Researcher: The target is small ribosomal subunit protein bS6: MKIYETLFIVDPTLDEEARNKLVDRVKNQIEEKMGGQIRKVDRWGVRQLAFRIGKFFEGDYTIILFDSDPSKVKTLEDMYRVIPEIFRHLTVRREDIEKHPVVEKVEEAGQEQPVENPEVQPEEPIPAEVPVVEEKAGDNS

The starting minibinder is: SRKRRDAAARALLILRRARYEHGESDSLVEPVIIFLAIFLAEDESTVDDVDEDEFDEEDEEIIREMMREAGFSEEQVDELIRRLRQYKELLAQ

Modeller: All structures and binding changes here come from a model's prediction of each variant's interface, not from measurement.

Researcher: What happens on mutating isoleucine 34 to alanine, in the binder's second helix?

Modeller: The variant is predicted to bind far worse than the start. Ile34 rests against the target's Trp44 and Tyr61, and with alanine the model cannot place the binder reliably. A methyl group is probably too small to fill the space by those rings.

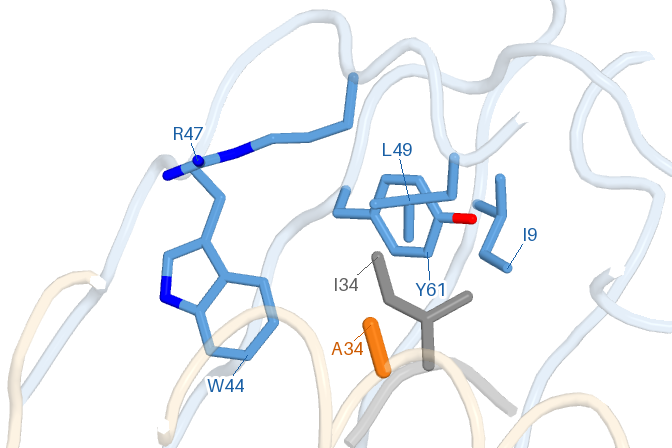
Isoleucine 34 (gray) to alanine (orange), with target residues including Trp44 and Tyr61 in blue. These views use one predicted model apiece and draw its polar contacts as dashes; a bond that most other predictions lack is treated as absent in the text.

Researcher: And leucine 40 to methionine, further along that helix?

Modeller: It comes out far behind the start in the prediction. Leu40 meets the target's Leu90, whereas methionine leaves no dependable binding arrangement. Both are hydrophobic, so leucine's branched shape may be what matters.

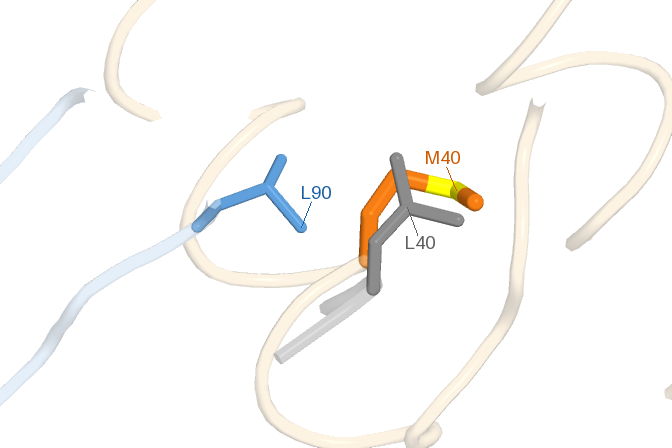
Leucine 40 to methionine, beside the target's Leu90.

Researcher: What about aspartate 48 to serine, in the following loop?

Modeller: By the model, it is far less likely to bind, so the start remains the current lead. Asp48 lies against the target's Arg93, and the serine variant cannot be positioned with confidence. Losing negative charge near arginine could matter, though the starting contact is not a salt bridge.

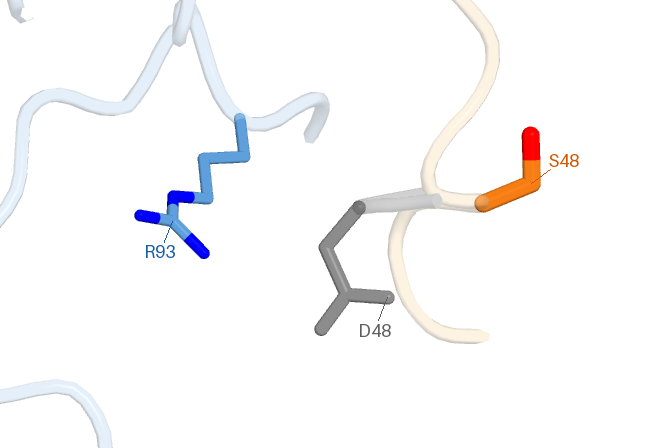
Aspartate 48 to serine near the target's Arg93, with the variant laid onto the earlier pose.

Researcher: Back in the second helix, how does isoleucine 38 to glutamine fare?

Modeller: It comes out ahead in the prediction and becomes the current lead. Isoleucine touches the target's Ile9, Ile53 and Arg88. With the binder repositioned, glutamine lies along the target's loop at Leu49, Ala50 and Phe51, hydrogen bonding to the backbone of Ala50 and Phe51 and also to Tyr61. Its amide probably satisfies polar groups that a hydrocarbon cannot. The binder's Glu42 also gains contact with the target's Phe51.

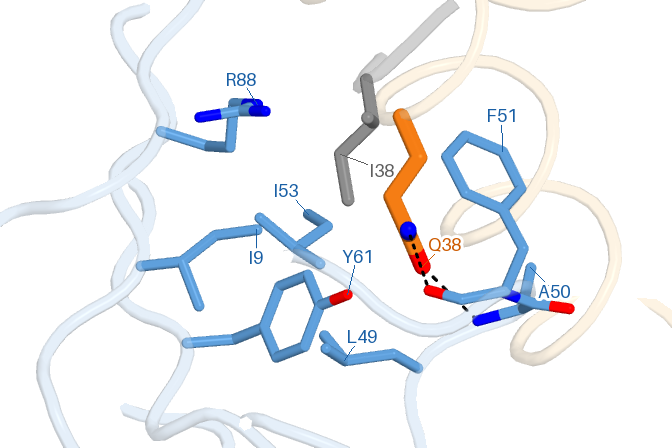
Isoleucine 38 to glutamine, among the target's Ile9, Ala50, Phe51 and Tyr61.

Researcher: With Gln38 kept, what does its neighbour do on going from phenylalanine 39 to tyrosine?

Modeller: Predicted binding is about the same, and the mutation is not kept. Although the binder shifts, either ring only grazes the target's Phe51, so the added hydroxyl seems to have little to engage.

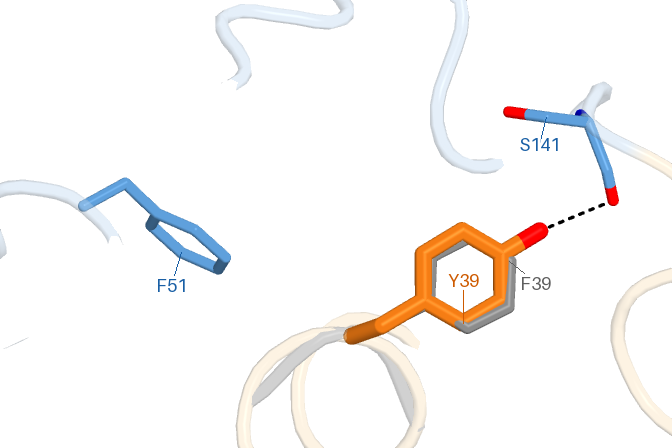
Phenylalanine 39 to tyrosine, with the target's Phe51 and Ser141 and the old binder laid onto the new pose.

Researcher: And tyrosine 20 to glutamate, in the first helix?

Modeller: This variant is predicted to bind better, so Glu20 joins Gln38 in the current lead. Tyrosine leans on the target's Leu65 and Ile97. In an altered pose, glutamate instead forms a salt bridge with the target's Arg94. That attraction may outweigh the like charge of the target's nearby Glu5.

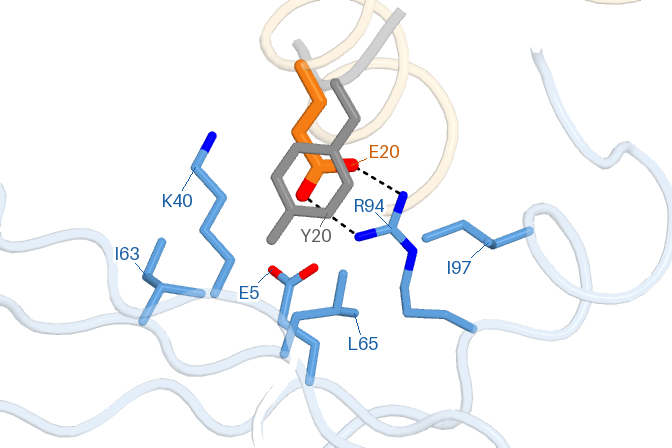
Tyrosine 20 to glutamate, near the target's Glu5, Leu65, Arg94 and Ile97.

Researcher: What comes of glutamine 38 to methionine?

Modeller: It falls behind the current lead in the prediction. Methionine touches the target's Ile9, Leu49, Phe51 and Ile53 but gives up the hydrogen bonds to the loop backbone, which may explain the decline. The binder also moves, and its Glu42 loses contact with the target's Phe51.

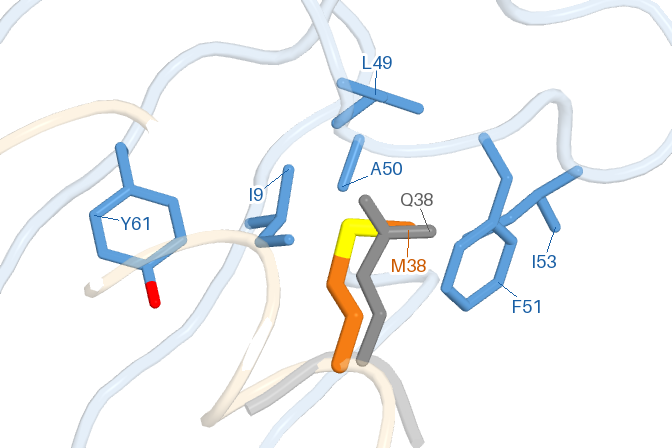
Glutamine 38 to methionine, among the target's Ile9, Leu49, Phe51 and Ile53.

Researcher: And glutamine 38 to isoleucine, now with Glu20 present?

Modeller: That is predicted to bind far worse, so Gln38 stays. Isoleucine contacts the target's Ile9, Phe51 and Ile53 in a shifted pose, again without the backbone hydrogen bonds. With both hydrophobic residues trailing glutamine, this site appears to reward polar bonding alongside packing.

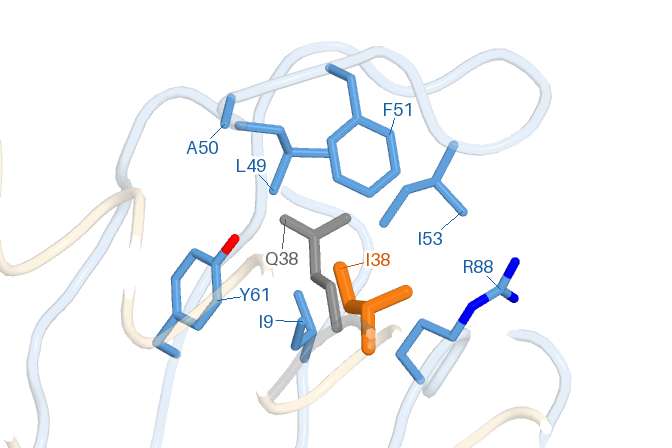
Glutamine 38 to isoleucine, with the target's Ile9, Ala50, Phe51 and Ile53.

Researcher: How about glutamate 20 to arginine?

Modeller: The model makes it far less likely to bind than the current lead. The salt bridge to the target's Arg94 disappears, and arginine finds no stable partner. A positive charge is plausibly unwelcome there. As the pose changes, the binder's Arg19 also leaves the target's Trp44.

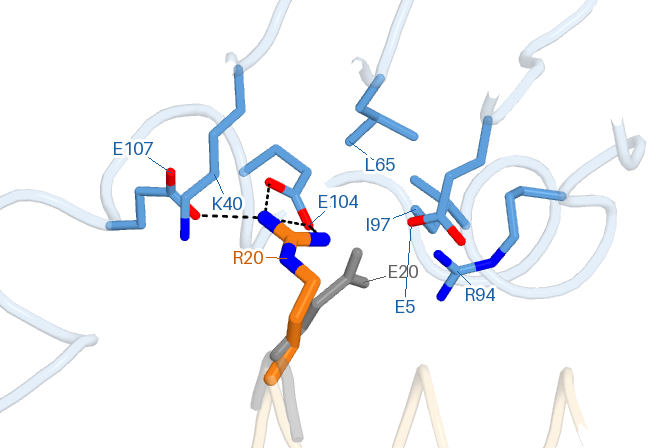
Glutamate 20 to arginine, with target residues including Glu5, Lys40 and Arg94.

Researcher: In the binder's loop, what about threonine 46 to serine?

Modeller: It is predicted to bind worse, and threonine stays. Serine keeps a hydrogen bond to the target's Glu77 and touches Thr91, but the binder shifts and the backbone hydrogen bond with Glu77 is lost. Threonine's extra bulk may help seat the loop.

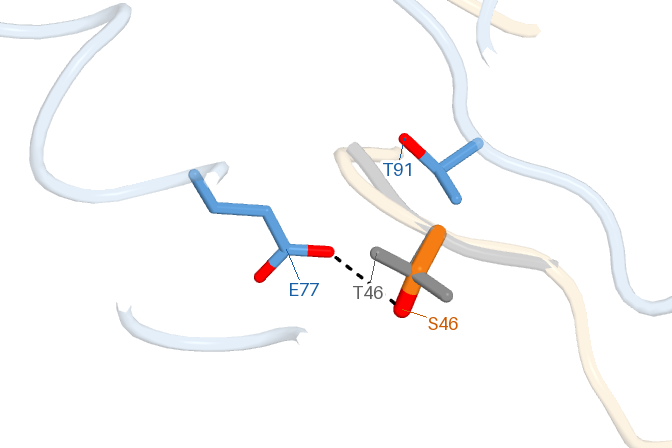
Threonine 46 to serine by the target's Glu77 and Thr91, with the old binder laid onto the new pose.

Researcher: And next to it, valine 47 to glycine?

Modeller: The prediction puts it far behind the current lead. Val47 pairs its backbone with that of the target's strand at Thr91 and Arg93, while glycine holds no lasting contact. Glycine has the same backbone bonding groups, so its flexibility is a likely cause. The binder's Leu13 and Ile34 also lose contact with the target's Val92 and Trp44, respectively.

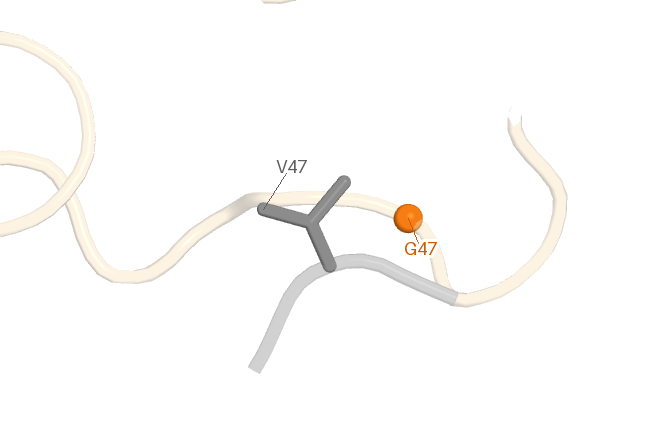
Valine 47 to glycine, with the old binder laid onto the new pose and no target residue close enough to draw.

Researcher: What does glutamate 20 to leucine do?

Modeller: It comes out about level in the prediction, so Glu20 stays. Leucine trades the salt bridge with the target's Arg94 for contact with its Lys40, Leu65 and Ile97. In the adjusted pose, the binder's Arg17 gains bonds to the target's Asp96 and His100. Together these may compensate, though the contacts do not clearly explain why tyrosine, on much the same patch, trails glutamate.

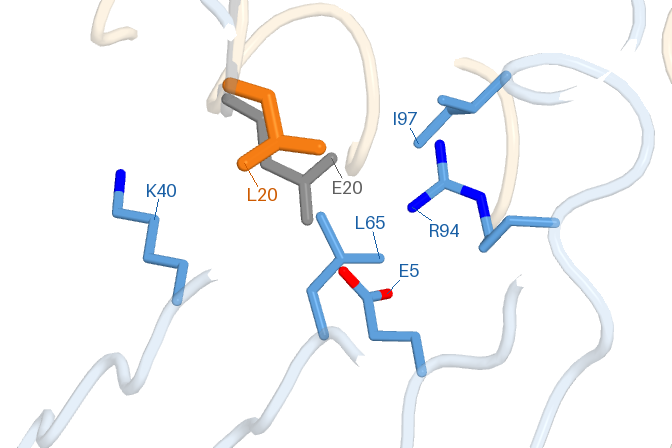
Glutamate 20 to leucine near the target's Lys40, Leu65, Arg94 and Ile97, with the old binder laid onto the new pose.

Researcher: And alanine 41 to leucine, in the second helix?

Modeller: Binding is far less likely than for the current lead, by the model. Alanine just brushes the target's Arg88, His89 and Leu90, and leucine yields no trustworthy complex. There may be too little room for a larger side chain against that strand.

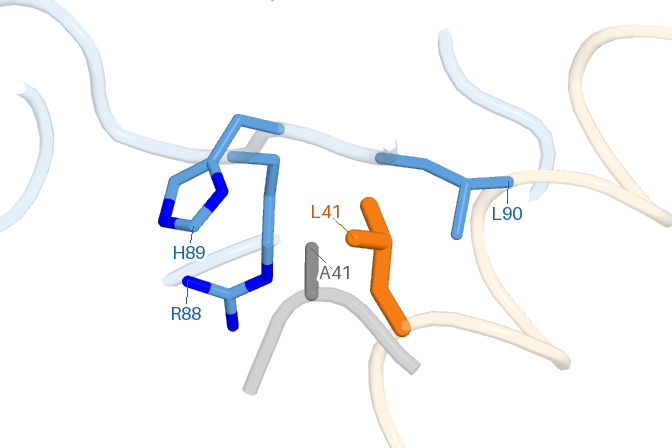
Alanine 41 to leucine, beside the target's Arg88, His89 and Leu90.

Researcher: In the first helix, how does leucine 13 to methionine fare?

Modeller: It is predicted to bind far worse and is dropped. Leucine sits against the target's Val92, whereas methionine only skims Val92, Arg93 and Asp96 as the binder shifts. A branched side chain seems to fit this hydrophobic spot better than a flexible, linear one.

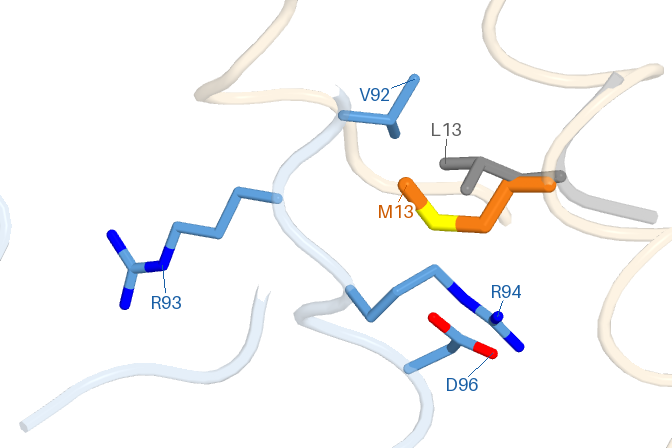
Leucine 13 to methionine, near the target's Val92, Arg93 and Asp96.

Researcher: What about alanine 41 to glycine?

Modeller: It lands far behind in the prediction, so Ala41 stays. Glycine brushes the same target residues, but the pose changes and the binder's Ser45 loses its backbone pairing with the target's Thr91. Glycine may loosen the helix, while alanine supports it without leucine's bulk.

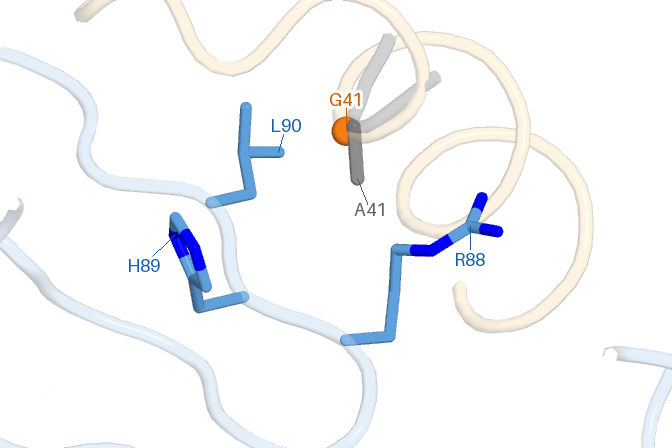
Alanine 41 to glycine, beside the target's Arg88, His89 and Leu90.

Researcher: And glutamate 30 to aspartate, earlier in that helix?

Modeller: It is more likely to bind, by the model, and becomes the current lead. Aspartate keeps the contact with the target's Trp44 and the salt bridge to Arg47, though it no longer lies against that arginine. The binder resettles, its Arg16 touching the target's Glu5 and its Arg17 gaining a salt bridge and a backbone hydrogen bond with the target's Asp96. The shorter acid may help indirectly, through that repositioning.

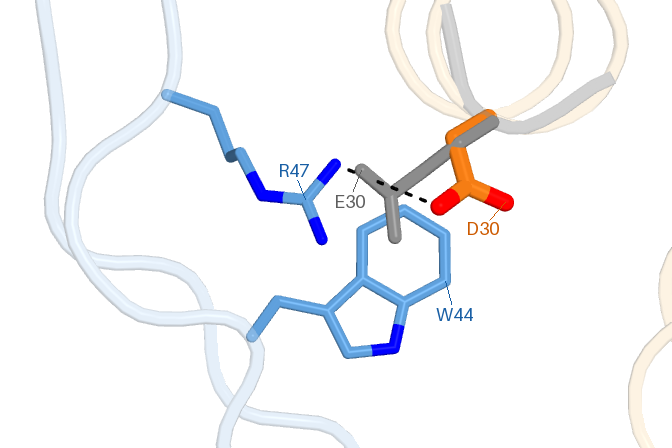
Glutamate 30 to aspartate by the target's Trp44 and Arg47, with the old binder laid onto the new pose.

Researcher: With Asp30 in place, what about leucine 13 to glutamate?

Modeller: Predicted binding is far worse. Leucine covers the target's Val92, and with glutamate the model settles on no reliable placement. Burying a charge against valine is probably costly.

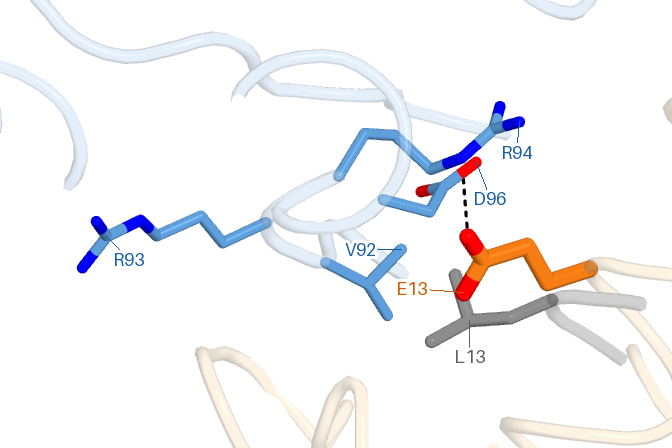
Leucine 13 to glutamate, near the target's Val92, Arg94 and Asp96.

Researcher: And threonine 46 to phenylalanine?

Modeller: It roughly ties with the current lead in the prediction and is not kept. The ring exchanges hydrogen bonding to the target's Glu77 for contact with its Tyr4, Val73 and Thr91. The binder's Ser45 picks up a hydrogen bond to that glutamate, while Leu13 leaves the target's Val92. Gains and losses appear to cancel.

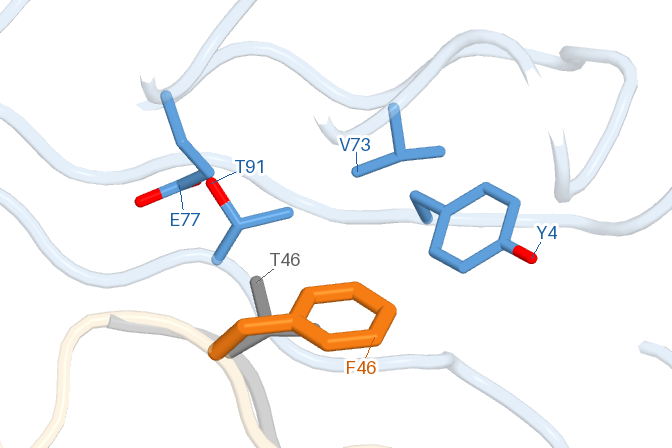
Threonine 46 to phenylalanine, among the target's Tyr4, Val73, Glu77 and Thr91.

Researcher: Which design is best overall?

Modeller: The one combining tyrosine 20 to glutamate, glutamate 30 to aspartate and isoleucine 38 to glutamine. It is predicted to bind far better than the start, with a confidently modelled interface. Its sequence is: SRKRRDAAARALLILRRAREEHGESDSLVDPVIIFLAQFLAEDESTVDDVDEDEFDEEDEEIIREMMREAGFSEEQVDELIRRLRQYKELLAQ

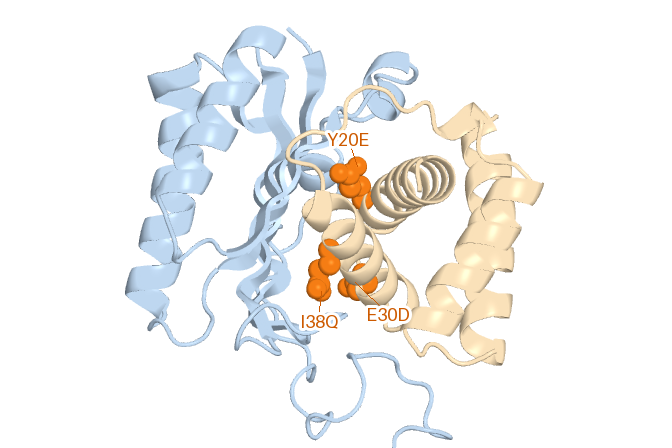
The whole final complex, with the target pale blue, the binder pale orange and the side chains that differ from the start as orange spheres.

Researcher: So what does this target want from a binder?

Modeller: The predictions favor branched hydrophobic side chains at binder positions 13, 34 and 40, facing the target's Val92, its Trp44 and Tyr61, and its Leu90, respectively. They favor glutamine at 38 to hydrogen bond with the target's loop backbone, and alanine at 41. In the binder's loop, they favor Val47 pairing with the target's strand and Asp48 beside the target's Arg93. At binder position 30, aspartate is preferred to glutamate opposite the target's Arg47.

Some binder positions offer a choice: glutamate or leucine at 20, threonine or phenylalanine at 46, and phenylalanine or tyrosine at 39. The predictions argue against methionine at 13 or 40, glutamate at 13, arginine at 20, alanine at 34, hydrophobic replacements at 38, bulk at 41, serine at 46 or 48, and glycine at 41 or 47.